Designing a minibinder for SirA

A glutamate stands out on this face of SirA, a negative charge beside a stretch of leucine, isoleucine and methionine side chains. The target is the sporulation inhibitor of replication protein from Bacillales, and the binder is a helical protein of 76 residues.

Target sequence: MRTYTLYLIEDEFAFHYFGRERMFYQLFKEYECSIGNLRTILEMQINYITKPIPKLRLQQLIHQKLNKNKDFHIEEGVYYIKKGSSGSWARLEVNDRFLKLDSKGSYDAETEFFEVLRKCESSFLAVDLDHHKYGWLKPIKERKSV

Starting binder: SLEEKLDELYYRSFYLEFAMGKLFKLLEKVADGDVDAEEEAEAWYAVVEYSYEQFQEAMAEVLEELEDEEDEDEDE

Here is the predicted structure of the unmutated complex.
Amino acid sequence: MRTYTLYLIEDEFAFHYFGRERMFYQLFKEYECSIGNLRTILEMQINYITKPIPKLRLQQLIHQKLNKNKDFHIEEGVYYIKKGSSGSWARLEVNDRFLKLDSKGSYDAETEFFEVLRKCESSFLAVDLDHHKYGWLKPIKERKSV
Amino acid sequence: SLEEKLDELYYRSFYLEFAMGKLFKLLEKVADGDVDAEEEAEAWYAVVEYSYEQFQEAMAEVLEELEDEEDEDEDE
């Protein structure tokens, strides 16, 4: 099972610091393990370098691209793609400042969500803390991964 | 590596610069009588303090790496 947290990085930070994405990952990692006053400080830094999720625009794109997909459904405000042929599934939860994407099986279900997200914004950074991976959803020339 | 430590220093200096800029703008508002800016300025002061500590730690790591590298060159 894979879990991604997706942040929308402010354009200034995403473009000017291309190739140095490790620092974004380390901030999000520090935040995950933080409590108390430190957590508040890190949250302020995260809010400074990220943008709110454009919920209405994203919802419109999801409906536009996925409503005719037989594998797609909405349950209690959460988006699902469930591939009967491969047995894989993906779940997308839209929050104010981040997206949560859970998936299992092959990558085909989660890739359908990623395709929609790439069309919504250019600077989504996907973070997989469990596997120590991160990367831009939209290809950026000379991207690097840790 | 030195490259990784320079990278860290660069990012910590950037976060510090932005936090200081935000704090200074809030302090200007406070000086102009904006009472609502006082609480926000106090919160951003804490962000500046943290950012400065992280910058100092990153700088120390770079300087230590440079000293180690210089010693190795002199021994050769």
């Amino acid at each position: 099972m894979r879990t991604y947290t997706l942040y929308l990085i402010e354009d200034e930070f995403a473009f000017h610091y291309f190739g140095r994405e490790r620092m974004f990952y380390q901030l999000f990692k520090e935040y995950e393990c933080s409590i108390g006053n430190l957590r508040t400080i890190l949250e302020m830094q995260i809010n400074y370098i990220t943008k709110p999720i454009p919920k209405l625009r994203l919802q419109q794109l999801i409906h536009q691209k996925l409503n005719k997909n037989k594998d797609f459904h909405i349950e209690e405000g959460v988006y699902y793609i469930k591939k009967g042929s491969s047995g894989s599934w993906a779940r997308l939860e839209v929050n104010d400042r981040f997206l949560k994407l859970d998936s299992k099986g092959s990558y085909d279900a989660e890739t359908e969500f990623f395709e929609v997200l790439r069309k919504c914004e250019s600077s989504f950074l996907a973070v997989d803390l469990d596997h120590h991976k991160y990367g831009w959803l939209k290809p950026i020339k000379e991207r690097k991964s840790v | 590596s030195l490259e990784e430590k320079l990278d860290e220093l660069y990012y910590r200096s950037f976060y510090l610069e932005f936090a200081m800029g935000k704090l200074f703008k809030l302090l200007e508002k406070v000086a102009d009588g904006d009472v609502d800016a006082e609480e926000e300025a106090e919160a951003w002061y804490a962000v500046v303090e943290y950012s400065y500590e992280q910058f100092q730690e990153a700088m120390a790591e770079v300087l230590e790496e440079l000293e180690d590298e210089e010693d190795e060159d002199e021994d050769e």

All structures and outcomes here are computed, and none has been tested in the laboratory.

That glutamate is the target's Glu30. It initially forms a salt bridge with Arg12 on the binder's first helix and a hydrogen bond with Tyr50 on the second. Each round makes swaps in the working design, the best binder so far, and is judged against it.

Round 1. What do Y10F and Y11L do in the first helix?

Prediction: Binding is expected to stay about the same. The binder's Tyr10 rests against the target's Tyr17 and Arg20, whereas Phe10 finds no steady partner. Leu11 keeps the old tyrosine's contact with the target's Met23 and trades Arg20 for Gln26. This pose seems to tolerate losing both hydroxyls, but the swaps are not kept.

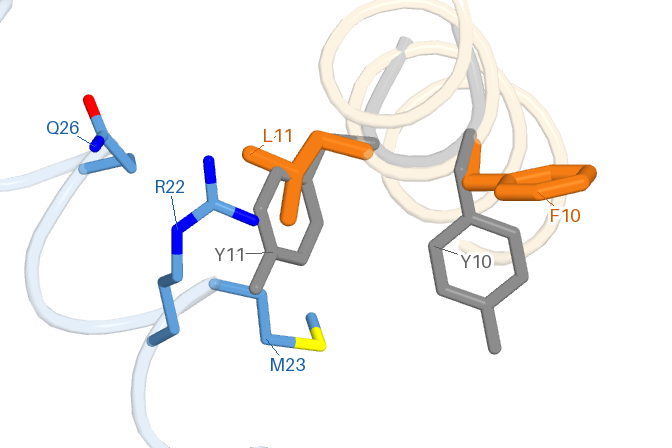
Y10F and Y11L near the target's Arg22, Met23 and Gln26, with the old binder laid onto the new pose, old side chains gray, new ones orange and target residues blue. Dashes in these pictures mark polar contacts in a single prediction; the text goes by what most predictions agree on, which may be fewer bonds.

Round 2. How does the binder respond to F18A with Y50M?

Prediction: The modelled interaction gets weaker. Originally, the binder's Phe18 lies against the target's Phe13 and Tyr48, while Tyr50 covers the target's Leu38, Ile41 and Leu42. The variant cannot be placed reliably, so its contacts are unknown. Removing both rings may cost too much hydrophobic surface, and the starting binder stays.

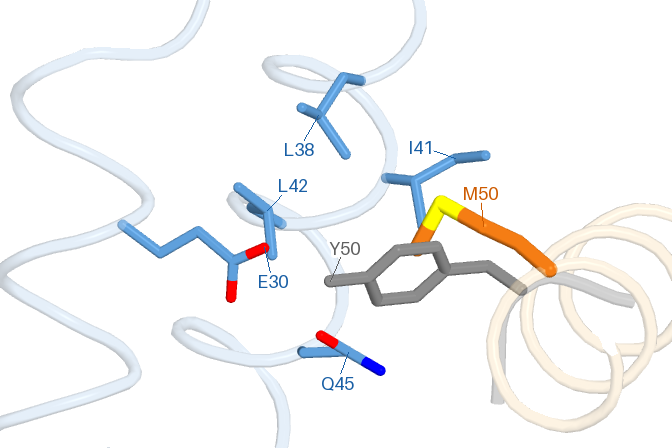
Y50M with the target's Glu30, Leu38, Ile41, Leu42 and Gln45.

Round 3. What follows from R12K alone?

Prediction: Expected affinity hardly moves. Arginine bridges to the target's Glu30, but lysine only grazes it, and the binder's Asp7 gains a salt bridge to the target's Arg22. The changes may offset each other. Arg12 stays.

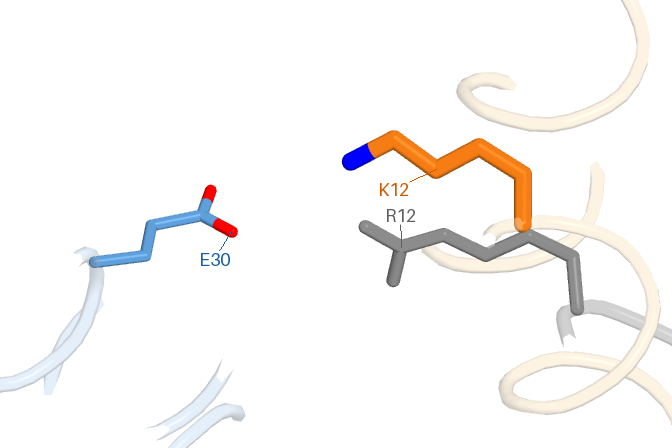
R12K beside the target's Glu30.

Round 4. What if E8Q accompanies R12K?

Prediction: Again the modelled interaction is about as strong. Neutral Gln8 loses the glutamate's salt bridge to the target's Arg22, which the binder's Asp7 picks up. This time Lys12 does pair with the target's Glu30. These charge pairs appear able to rearrange at little cost, and neither swap is adopted.

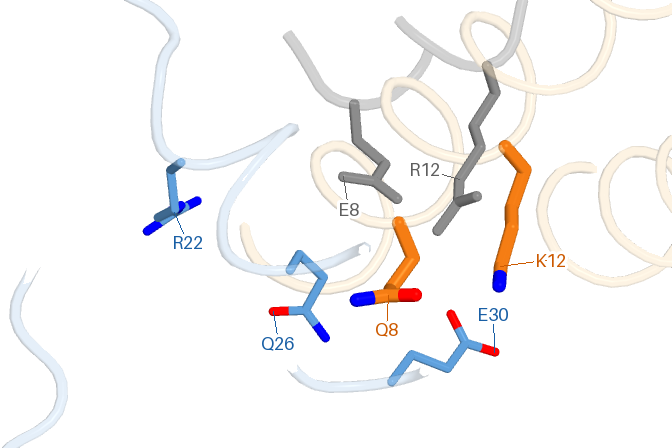
E8Q and R12K with the target's Arg22, Gln26 and Glu30.

Round 5. What is the effect of F18I with Y50F?

Prediction: The binder is predicted to bind much more tightly. Its pose shifts, and Ile18 meets the target's Tyr17, Tyr48 and Ile49, where phenylalanine met Phe13 and Tyr48. Phe50 lacks the hydroxyl that bonded to the target's Glu30 but remains against Leu38 and Ile41. The binder's Tyr10 gains a hydrogen bond to the target's Arg20 and contact with Met23.

Reshaping these hydrophobic side chains may let the helices seat better, though neither swap can be credited alone. Both enter the working design.

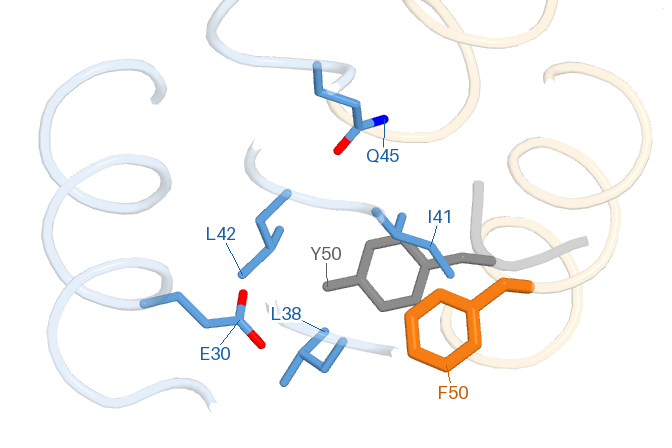
Y50F with the target's Glu30, Leu38, Ile41, Leu42 and Gln45.

Round 6. How does the binder fare with R12L and E17F?

Prediction: The pair is expected to reduce affinity sharply. Leu12 cannot make arginine's salt bridge to the target's Glu30. The binder's Glu17 hydrogen-bonds to the target's His16 and Tyr17, while Phe17 only brushes that tyrosine. The binder's Tyr11 also loses its bonds to the target's backbone. So many lost polar contacts may add up, and both swaps are dropped.

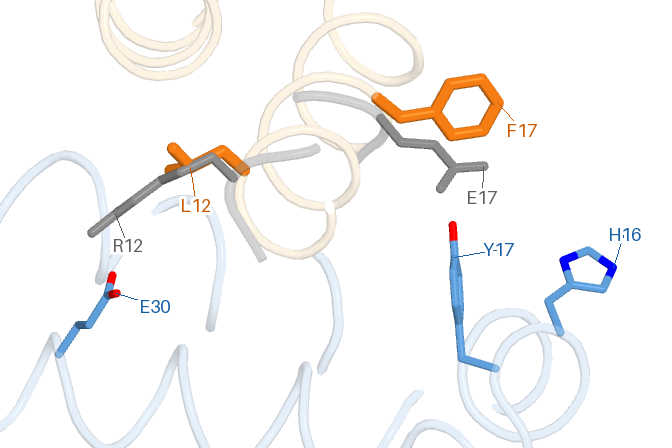
R12L and E17F with the target's His16, Tyr17 and Glu30.

Round 7. What happens with E38I and E42Q in the second helix?

Prediction: No real change in affinity is expected. Neither position holds a steady contact with the target before or after, which probably explains why removing their charges matters little. The working design is unchanged.

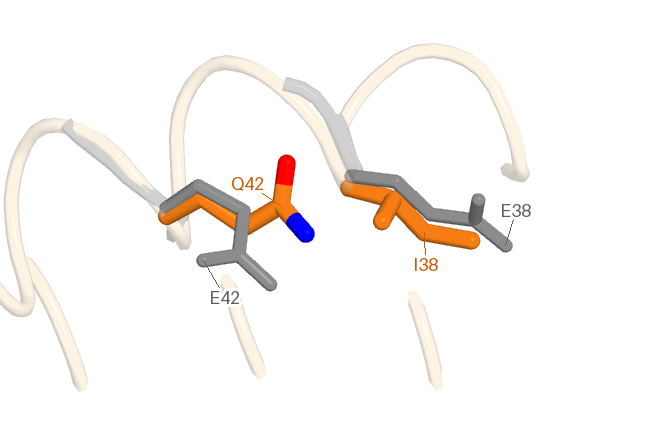
E38I and E42Q, with no target residue close enough to draw.

Round 8. What comes of pairing Y11W with F50P?

Prediction: This variant is predicted to bind more weakly. The binder's Tyr11 hydrogen-bonds to the target's Glu30 and the backbone of Gln26 and Leu27, whereas Trp11 simply leans on Met23 and Gln26. Pro50 gives up phenylalanine's hold on the target's Leu38 and Ile41. Proline also tends to disrupt helices, making it a plausible but unproven cause. Neither swap is kept.

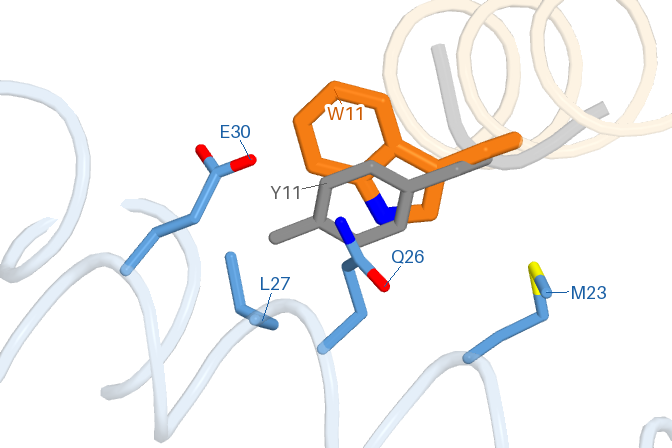
Y11W with the target's Met23, Gln26, Leu27 and Glu30.

Round 9. Does V47I change anything?

Prediction: Modelled binding stays roughly level. Like valine, isoleucine touches the target's Ile41 and Met44, but it misses Gln45, and the binder's Tyr11 loses its bonds to the target's backbone. The extra carbon brings no evident benefit, so Val47 remains.

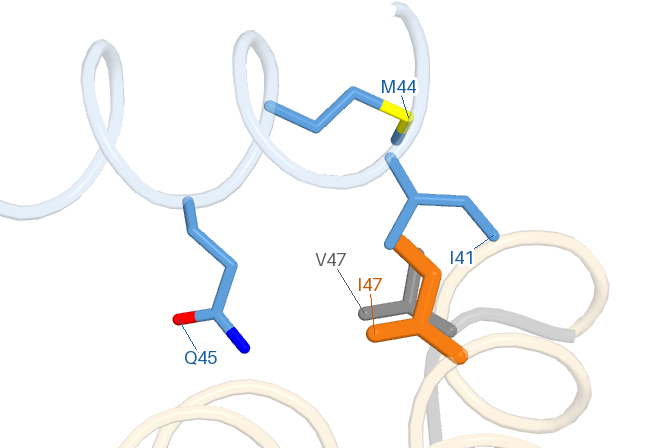
V47I with the target's Ile41, Met44 and Gln45.

Round 10. What does E17L do by itself?

Prediction: It is predicted to weaken binding. Glutamate's hydrogen bonds to the target's His16 and Tyr17 vanish, and leucine makes no lasting contact in return. The binder's Phe14 also leaves the target's Leu27. Leucine may be poorly shaped for this aromatic patch, and it is discarded.

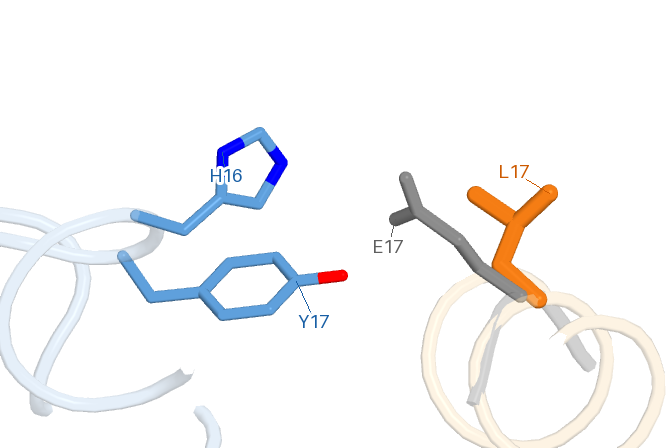
E17L near the target's His16 and Tyr17.

Round 11. What results from Y11F?

Prediction: Expected affinity is little changed. Without the hydroxyl, the binder's ring loses its hydrogen bonds around the target's Gln26, Leu27 and Glu30 and settles against Arg22, Met23 and Gln26. Hydrophobic contact appears to be an adequate substitute. Tyr11 stays.

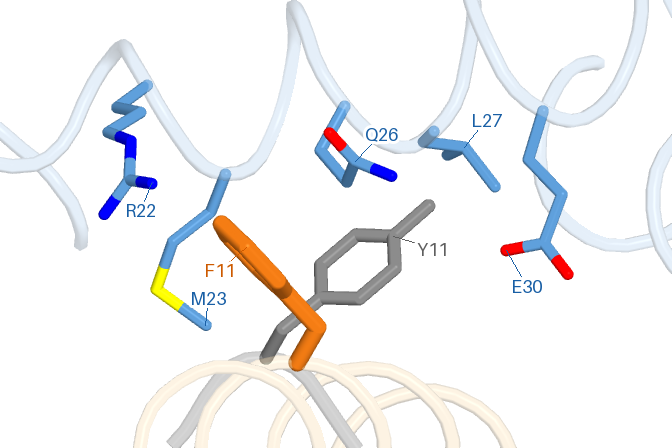
Y11F with the target's Arg22, Met23, Gln26, Leu27 and Glu30.

Round 12. How does E17Y compare?

Prediction: The modelled interaction gets stronger. The local contacts do not explain why, since the new tyrosine gives up glutamate's hydrogen bonds and only skims the target's Tyr17. The benefit may be indirect: the binder's Tyr15 gains contact with the target's Met23 and a bond to its backbone, and Ile18 reaches the target's Phe13, although other contacts go. E17Y joins the working design.

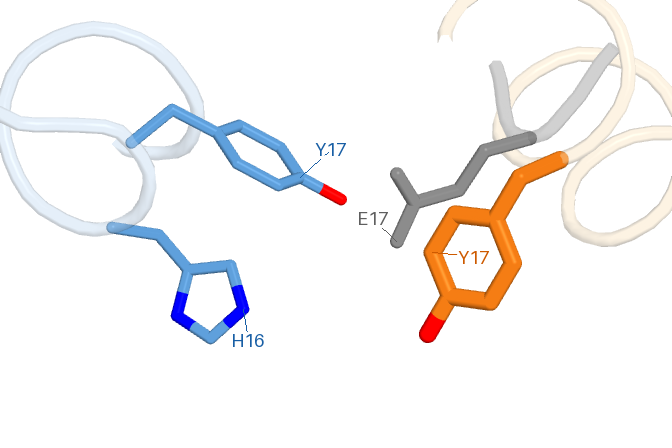
E17Y near the target's His16 and Tyr17.

Round 13. What does R12K do when combined with E76N?

Prediction: Modelled binding becomes much weaker. Yet Lys12 preserves the salt bridge to the target's Glu30, and residue 76, at the binder's tail, has no steady partner in either form. The binder's Tyr11 slips off the target's Leu27 and Ser51 loses its bond to the target's Gln45, but the contacts do not account for so large a drop. Both swaps are set aside.

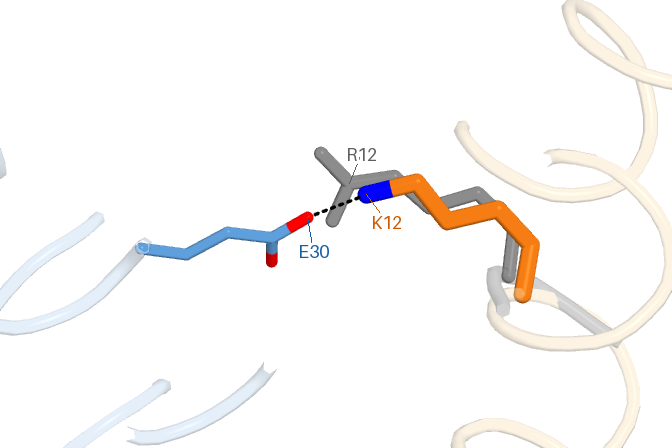
R12K next to the target's Glu30.

Round 14. What is the outcome of Y15Q with G21N?

Prediction: Together they are expected to enhance affinity. The binder's Tyr15 lies against the target's Met23, Leu27 and Gln45, while the slimmer Gln15 hydrogen-bonds to Glu30 and Gln45. Gly21 has no steady contact, but Asn21 bonds to the target's Glu12 and Tyr48 and rests against Phe13 and Tyr48.

Amides both donate and accept hydrogen bonds, which probably suits these polar partners. The share of each swap is unknown, and both are carried forward.

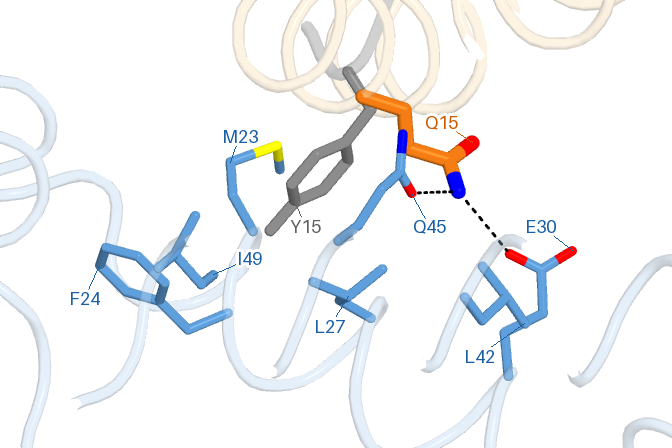
Y15Q with the target's Met23, Leu27, Glu30, Gln45 and nearby residues.

Round 15. Where do Y17F and I18M lead?

Prediction: The binder is predicted to bind more weakly. Its Tyr17 now lies against the target's Phe13, His16 and Tyr17, and Phe17 loses the histidine. Met18 retains isoleucine's contacts with the target's Gln45 and Ile49 and adds Phe13, but the binder's Gln15 loses its bond to the target's Glu30. Flexible methionine may seat the helix less well, though that is not tested separately. Neither swap is kept.

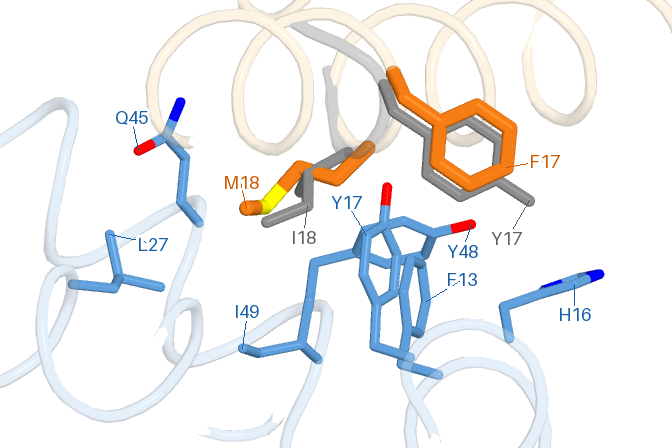
Y17F and I18M with the target's Phe13, His16, Tyr17, Gln45, Ile49 and nearby residues.

Round 16. What about D7N and K22R?

Prediction: Expected affinity holds about steady. Asn7 still touches the target's Arg22, without aspartate's salt bridge, and the binder's Arg22 leans on the target's Tyr48 as lysine does. That salt bridge seems to contribute little. The working design stands.

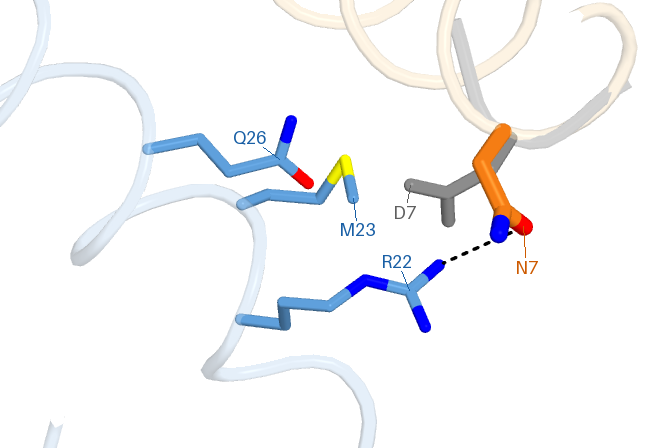
D7N with the target's Arg22, Met23 and Gln26.

Round 17. How do F14Y and I18T affect the interface?

Prediction: They are expected to reduce affinity. The binder's Phe14 sits among the target's Tyr17, Met23, Phe24 and Leu27. Tyr14 bonds to the target's Arg20 but leaves Phe24 and Leu27, while Thr18 bonds to the target's Tyr17 but leaves Ile49. The new hydrogen bonds probably fail to repay the lost hydrophobic contact, and both swaps are dropped.

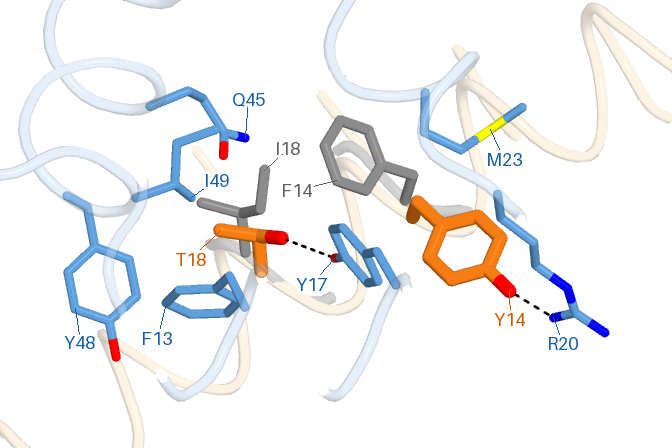
F14Y and I18T with the target's Phe13, Tyr17, Arg20, Met23, Gln45, Tyr48 and Ile49.

Round 18. What do Y10W and Y17F do together?

Prediction: The modelled interaction is about as strong as before. Trp10 keeps tyrosine's contact with the target's Met23 but not Arg20. Phe17 touches the target's Phe13, His16 and Tyr17 just as tyrosine does, suggesting that the ring matters more than its hydroxyl. Neither swap is adopted.

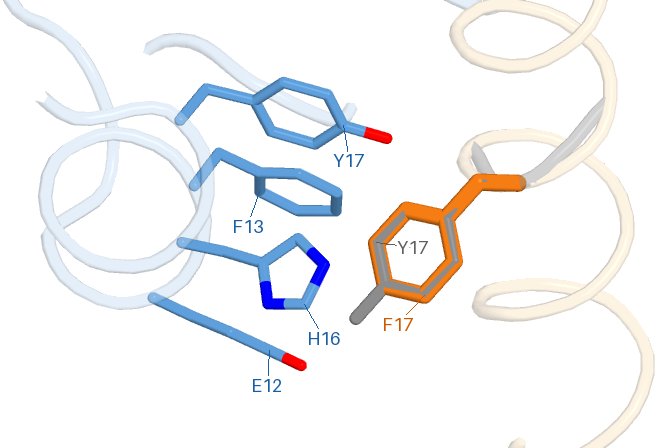
Y17F with the target's Glu12, Phe13, His16 and Tyr17.

The best design overall comes from round 14 and carries Y15Q, E17Y, F18I, G21N and Y50F. It is predicted to bind much more tightly than the starting binder, with a confidently modelled interface.

Final binder: SLEEKLDELYYRSFQLYIAMNKLFKLLEKVADGDVDAEEEAEAWYAVVEFSYEQFQEAMAEVLEELEDEEDEDEDE

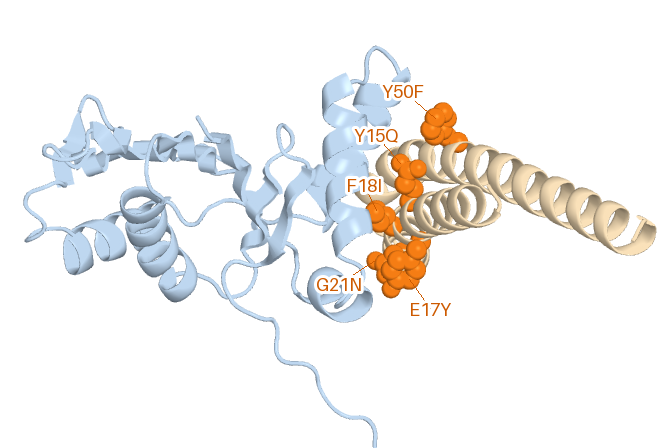
The final complex, with the target pale blue, the binder pale orange and side chains that differ from the start as orange spheres.

The predictions favor a hydrophobic core on the binder: Phe14 against the target's Met23, Phe24 and Leu27, Ile18 against Ile49, and Phe50 against Leu38 and Ile41. The binder's Trp44 and Val47 cover the target's Met44, and an aromatic ring at binder position 17 suits the target's Phe13, His16 and Tyr17.

Around that core, the predictions favor amides at binder positions 15 and 21, the first reaching the target's Glu30 and Gln45, the second its Glu12 and Tyr48. Arg12 is the safer partner for the target's Glu30, while binder positions 7, 8, 10 and 11 tolerate some variation.

The predictions argue against leucine at binder position 17. With less certainty, because the swaps come in pairs, they also discourage hydroxyls at 14 and 18, alanine or methionine at 18, leucine at 12, and methionine or proline at 50.